User: The target is a helix-turn-helix DNA binding domain protein from unclassified Caudoviricetes.

Target sequence: MEKYETIEALYKEKSDLNLKIIALEDKIARSADYAQNHIDLAELAGLYHQEFMIQYEIKAVLDAPKKNVFTKLFTRI

Starting minibinder: SPLERRFSRLIRQFAAALREARRVRQRAARRREANGGGPMTPAERADQREIDELRDRVKTLVGQYMAVLAILAALA

This is the structural model for those sequences.
């Protein structure tokens, strides 16, 4: 997979995950069901972990050393 | 038990933080809509910072909750 396609796919996955996170956060915020909130909190922890893993993978792709020399030279934050 | 009291505090703190985050997101959405797609204003940037701070607090509480749960599972 080309680096650009990989990064685009990872950012897409991150965006989709963020929508799930927000929806679950809102569900918990509206809920008075204490037992369901324990289940939903466990799910939320998993989603936050997935978000961390995606962010880590994006960083790894951007920091890949040999094929990214010119990209690093042209990439400014 | 001490762990049960900590669970109860964490759940209440979760609920409060998530309710506040929901209120801030709703306000931010109204402010963004009123801006009509223009450049992000200082108020909109403040909204985003507040959302980020609340989510960081929730992540900390979730981590503490899951840690307590993992300890209890290991002891059972």
């Amino acid at each position: 997979m080309e680096k650009y396609e990989t990064i685009e796919a990872l950012y897409k996955e991150k965006s989709d995950l963020n929508l799930k996170i927000i929806a679950l956060e809102d569900k918990i915020a509206r809920s008075a069901d204490y037992a369901q909130n324990h289940i939903d909190l466990a799910e939320l922890a998993g989603l936050y972990h997935q978000e961390f893993m995606i962010q880590y993978e994006i960083k790894a792709v951007l920091d890949a050393p040999k094929k990214n020399v010119f990209t690093k030279l042209f990439t400014r934050i | 038990s001490p762990l049960e009291r900590r669970f109860s505090r964490l759940i209440r703190q979760f609920a409060a933080a998530l309710r506040e985050a929901r209120r801030v997101r709703q306000r931010a959405a109204r402010r963004r809509e009123a801006n009509g797609g223009g450049p992000m204003t200082p108020a909109e940037r403040a909204d985003q910072r507040e959302i980020d701070e609340l989510r960081d607090r929730v992540k900390t509480l979730v981590g503490q909750y899951m840690a307590v749960l993992a300890i209890l599972a290991a002891l059972a």

All structures and binding outcomes here are computed predictions, not laboratory measurements.

What does F7L+A21L+Y65M do to the binder?

Model: Binder Y65 hydrogen-bonds to target H38, while F7 and A21 have no stable partner. Predicted affinity rises sharply, and this mutant becomes the parent sequence. M65 rests against target L41, L21 grazes target E25, and L7 stays free. Binder F14 also gains target I28 and L44, and A15 gains target Y34, though I11 and R19 lose contacts. Better hydrophobic packing probably helps, but no single substitution can take the credit.

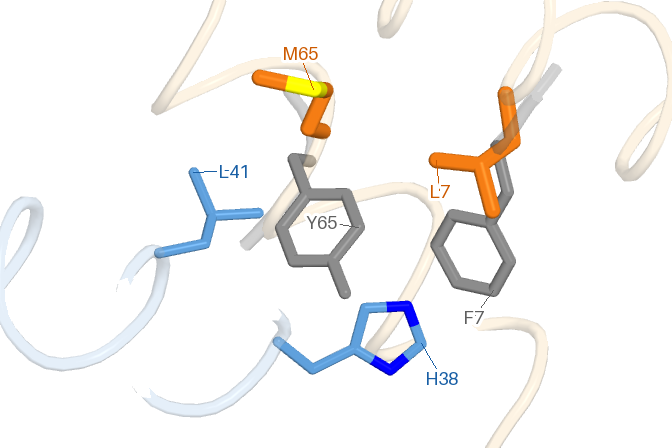
Y65M and F7L, with old side chains in gray, new ones in orange, and target H38 and L41 in blue. Only one of the repeated predictions is pictured each time, with dashes for its possible hydrogen bonds; the text counts only contacts that most of the models share.

User: What about L18I+R25L+V62F?

Model: Binder L18 lies against target E25, I28 and A29. R25 touches target I22 and forms a salt bridge with E25, and V62 sits against target L41, A45 and Y48. The mutant is predicted to be strongly deleterious. No reliable pose emerges, so the lost charge pair and altered packing are only possible causes.

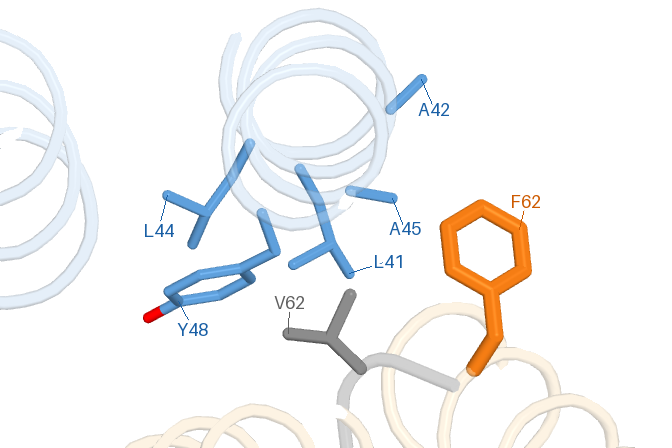
V62F with target L41, A42, L44, A45 and Y48.

User: How does L21Y+R25V fare?

Model: On the binder's first helix, L21 grazes target E25, which R25 pairs with. Predicted affinity falls steeply, and the binder cannot be placed with confidence. Valine cannot make a salt bridge, though the bulky tyrosine may also contribute.

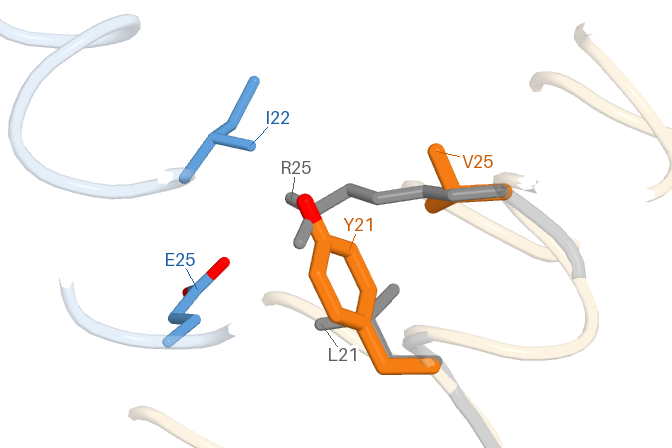
L21Y+R25V laid onto the parent's pose, with target I22 and E25.

User: And R22K+V62F+M66V?

Model: Binder R22 pairs with target D26 and touches A29 and R30. V62 and M66 together cover target L41, A42, A45 and Y48. This combination is predicted to destabilize the complex. K22 keeps the salt bridge but loses the packing on target A29 and R30, F62 adds target L44, and V66 makes no lasting contact. The shorter side chains at 22 and 66 may give up more than the ring adds.

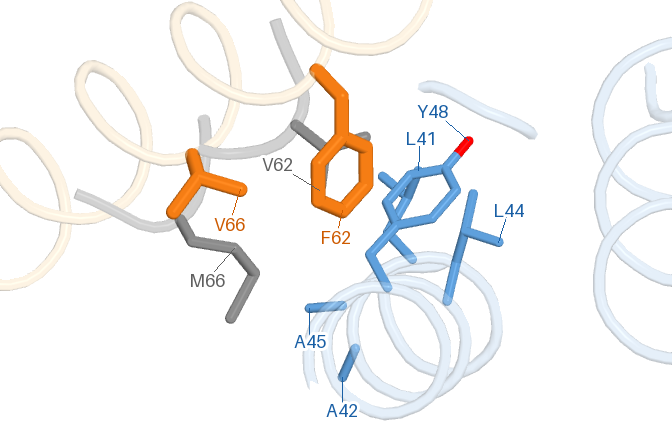
V62F and M66V with target L41, A42, L44, A45 and Y48.

User: What happens with R25H+K59L?

Model: Both binder residues form salt bridges: R25 with target E25, and K59 with target E51 while leaning on Y48. Predicted affinity drops far below the parent's. There is no dependable pose, but removing positive charges opposite acidic residues is a plausible cause.

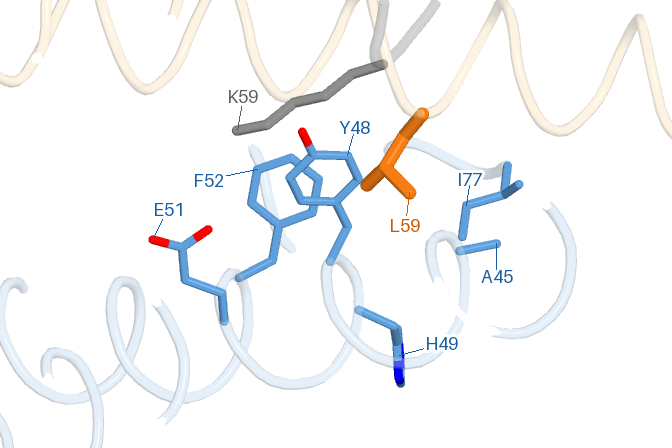
K59L with nearby target residues, including Y48, E51 and F52.

User: What does L69K do?

Model: L69, on the binder's second helix, only brushes target H38 and L41. The substitution is predicted to be beneficial and joins the parent sequence. K69 hydrogen-bonds to target H38, suggesting that a long side chain with a polar tip suits this histidine better than leucine does.

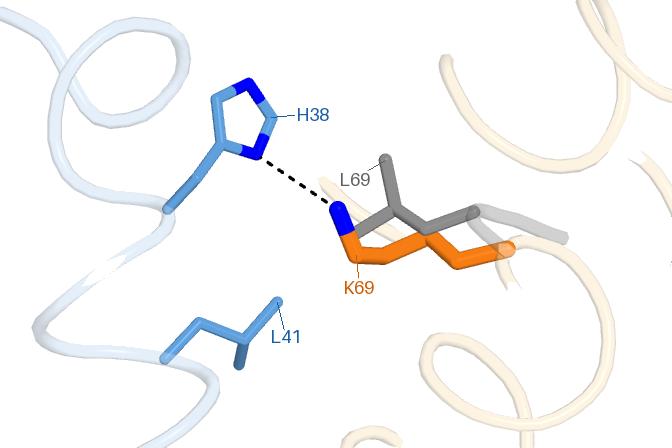
L69K with target H38 and L41.

User: How about L21R+V62M?

Model: Binder L21 lightly touches target E25, and V62 nestles against target L41, A45 and Y48. The pair is predicted to destabilize the complex severely. Without a trustworthy pose, contacts cannot explain this. Methionine may fit poorly where compact valine sits, but its effect cannot be separated from the arginine's.

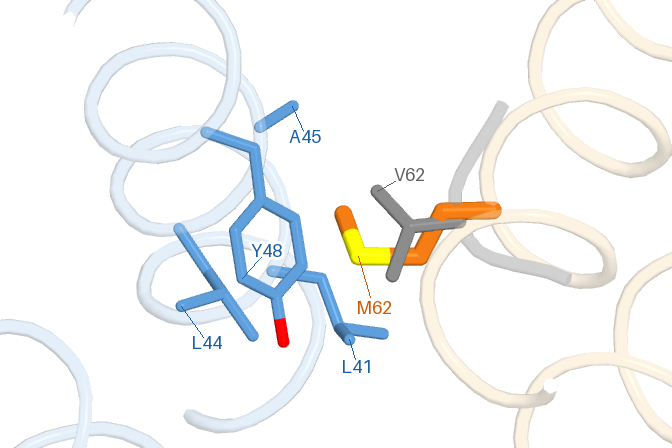
V62M with target L41, L44, A45 and Y48.

User: And R22K by itself?

Model: In the current parent, R22 lies against target A29 and R30, despite sharing R30's charge. Predicted affinity falls. K22 forms a salt bridge with target D26 but loses that packing and remains near the like charge. Arginine's reach and broad, flat tip probably matter here beyond its charge.

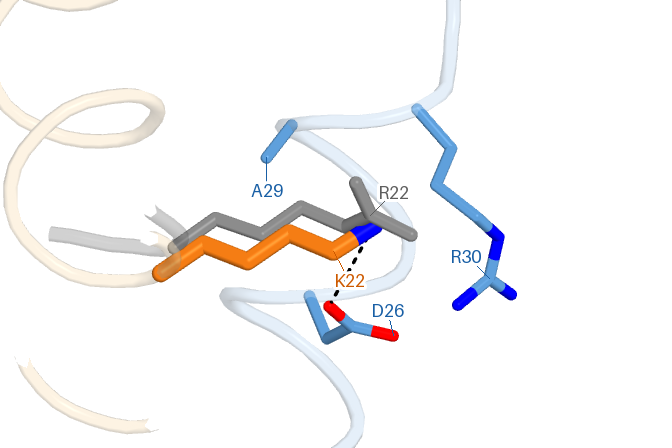
R22K with target D26, A29 and R30.

User: What comes of F14A+M65V?

Model: Binder F14 contacts target I28, L41 and L44, and M65 also meets L41. The mutant is predicted to stabilize the complex and becomes the parent sequence. A14 keeps only target L41, and V65 has no steady partner. Binder I11 gains target H38 and L41, and R19 regains target A29, while R25 and R55 shed some contacts. Smaller side chains may let the first helix settle more comfortably against the target.

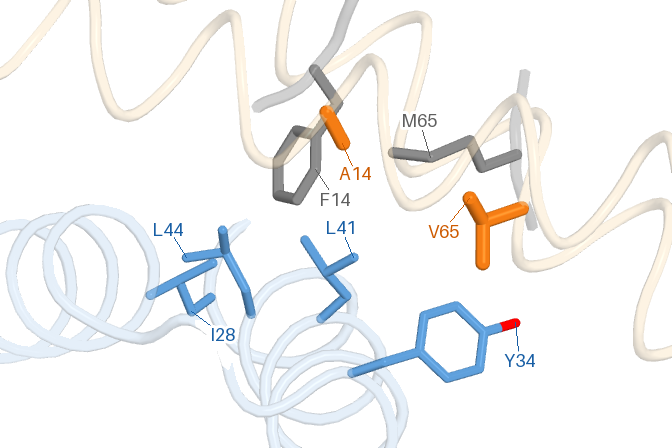
F14A+M65V with target I28, Y34, L41 and L44.

User: What about R25K+V58W?

Model: Binder R25 pairs with target E25, and V58 rests on target Y48. A large fall in predicted affinity follows, with no credible pose. Lysine retains the charge, so its shorter reach or crowding by tryptophan could be responsible.

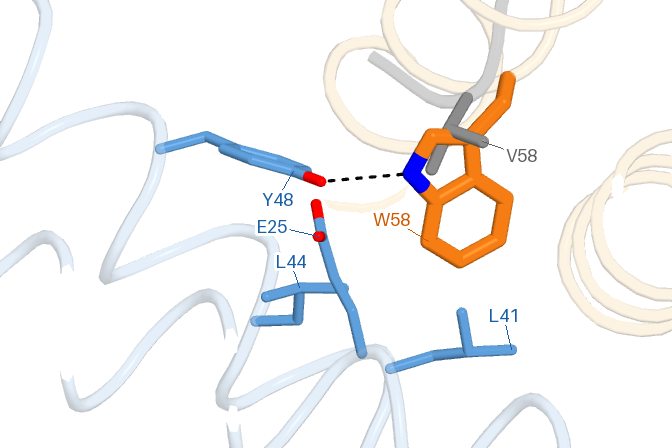
V58W with target E25, L41, L44 and Y48.

User: How does R25Y+K69T compare?

Model: In the parent, R25 bridges to target E25 and K69 lies against target H38. These substitutions are predicted to be highly deleterious. The binder shifts, putting Y25 on target Y48 and F52, and T69 on target A35. The original contacts may help hold the helices in register.

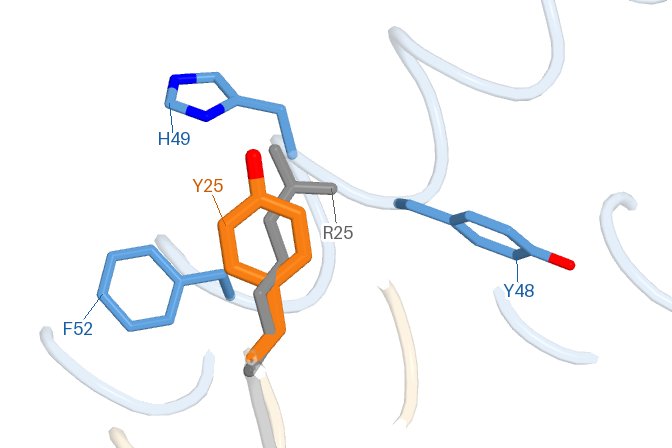
R25Y with target Y48, H49 and F52, the old binder laid onto the new pose.

User: And S8D+R25M?

Model: Binder S8 skims target Y34, and R25 has its salt bridge to target E25. Predicted affinity declines. D8 packs against and hydrogen-bonds to target Y34, but M25 finds no partner. Binder R55 also loses target E51, and V62 loses target Y48. The new hydrogen bonds apparently do not offset the losses.

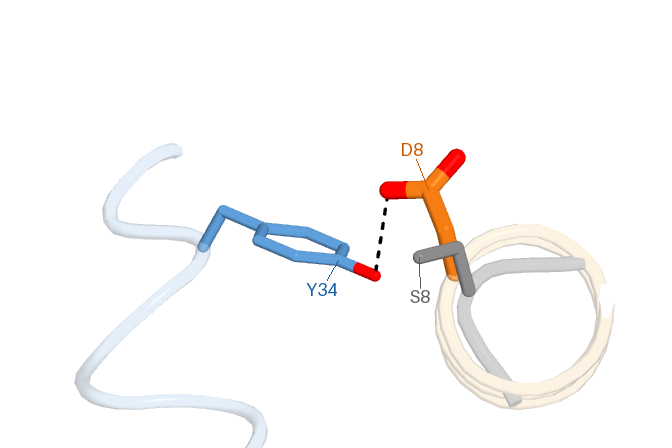
S8D with target Y34.

User: What does L7F+S8N+L21F do?

Model: These binder residues make only glancing contact with target H38, Y34 and E25, respectively. The mutant is predicted to be deleterious. Both phenylalanines remain marginal, while N8 makes a backbone hydrogen bond with target Y34. Binder R12 and R25 gain contacts, but K69 loses target H38 and R55 loses target E51. These mixed changes offer no clear explanation.

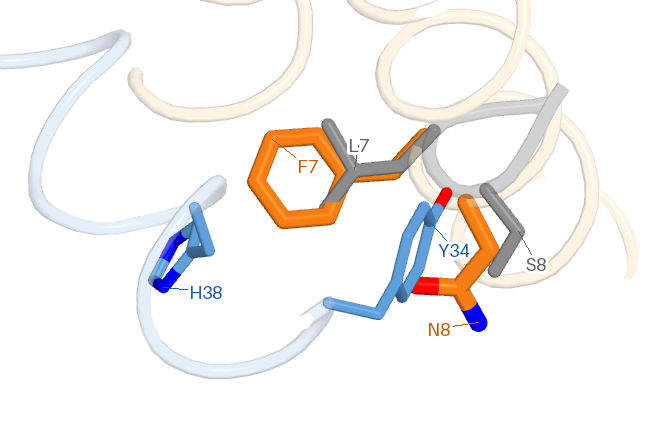
S8N and L7F with target Y34 and H38.

User: How about A16S+R23A+R25Q?

Model: Of these binder residues, only R25 engages the target, through E25. Predicted affinity falls. None of the new side chains makes a stable contact, and binder R55 loses target E51. Losing the R25 salt bridge is the likeliest cause, since the other substitutions lie outside the interface.

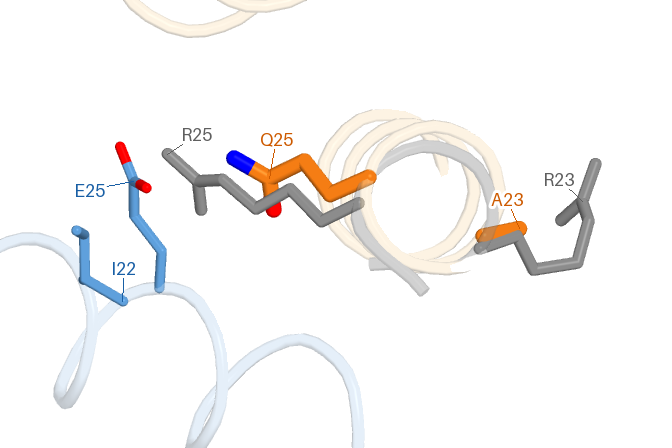
R25Q and R23A with target I22 and E25.

User: What happens with L18I+V58M+K69V?

Model: Binder L18 touches target E25, I28 and A29, V58 touches target Y48, and K69 touches target H38. The mutant is predicted to destabilize the complex greatly. I18 keeps the same partners and R25 gains target I22, but M58 only grazes Y48 and V69 loses H38. Weaker packing along the second helix may be responsible, though isoleucine's different shape could also matter.

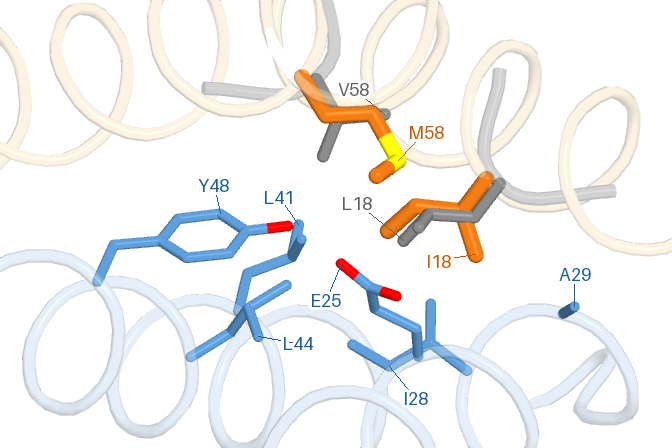
L18I and V58M with target E25, I28, A29, L41, L44 and Y48.

User: And R19V+R55I?

Model: Binder R19 rests on target A29, and R55 forms salt bridges with target E25 and E51. The pair is predicted to be roughly neutral, so the parent sequence stays. V19 still touches target A29, whereas I55 has no lasting contact. The R55 salt bridges seem dispensable, perhaps because binder R25 and K59 already pair with those glutamates.

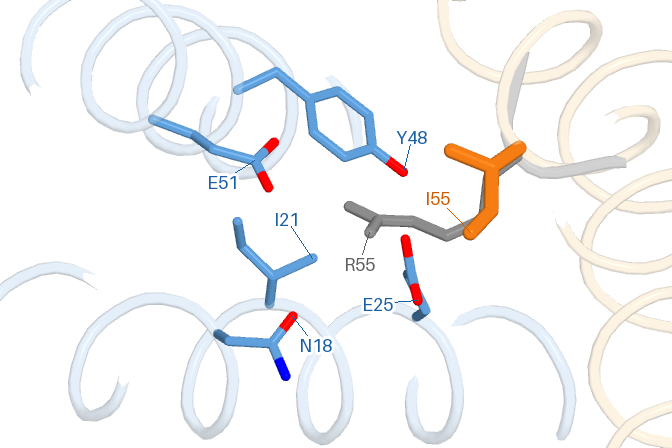
R55I with target N18, I21, E25, Y48 and E51.

User: Which design is best overall, and what does this target want?

Model: The best carries F7L+F14A+A21L+Y65V+L69K relative to the start, with far higher predicted affinity and a confidently modelled interface.

Its sequence: SPLERRLSRLIRQAAAALRELRRVRQRAARRREANGGGPMTPAERADQREIDELRDRVKTLVGQVMAVKAILAALA

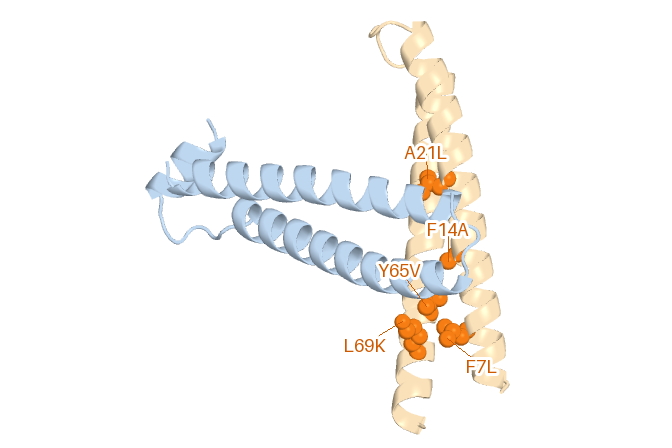
The final complex, with the target in pale blue, the binder in pale orange, and side chains that differ from the start as orange spheres.

The predictions favor a hydrophobic center of small and medium side chains. Binder I11 and A14 meet target L41, L18 meets target I28 and A29, and V58, V62 and M66 cover target A42, A45 and Y48.

Around that center, they favor long basic residues: R22 by target D26 and A29, R25 at target E25, K59 at target E51 and Y48, and K69 at target H38. Only the preferences at 22 and 69 rest on single substitutions. Binder R19 and R55 appear replaceable.

The predictions argue against lysine at 22, replacing R25, or enlarging V58 or V62. Every mutant that replaces R25 or enlarges either valine loses predicted affinity, although each carries other substitutions too.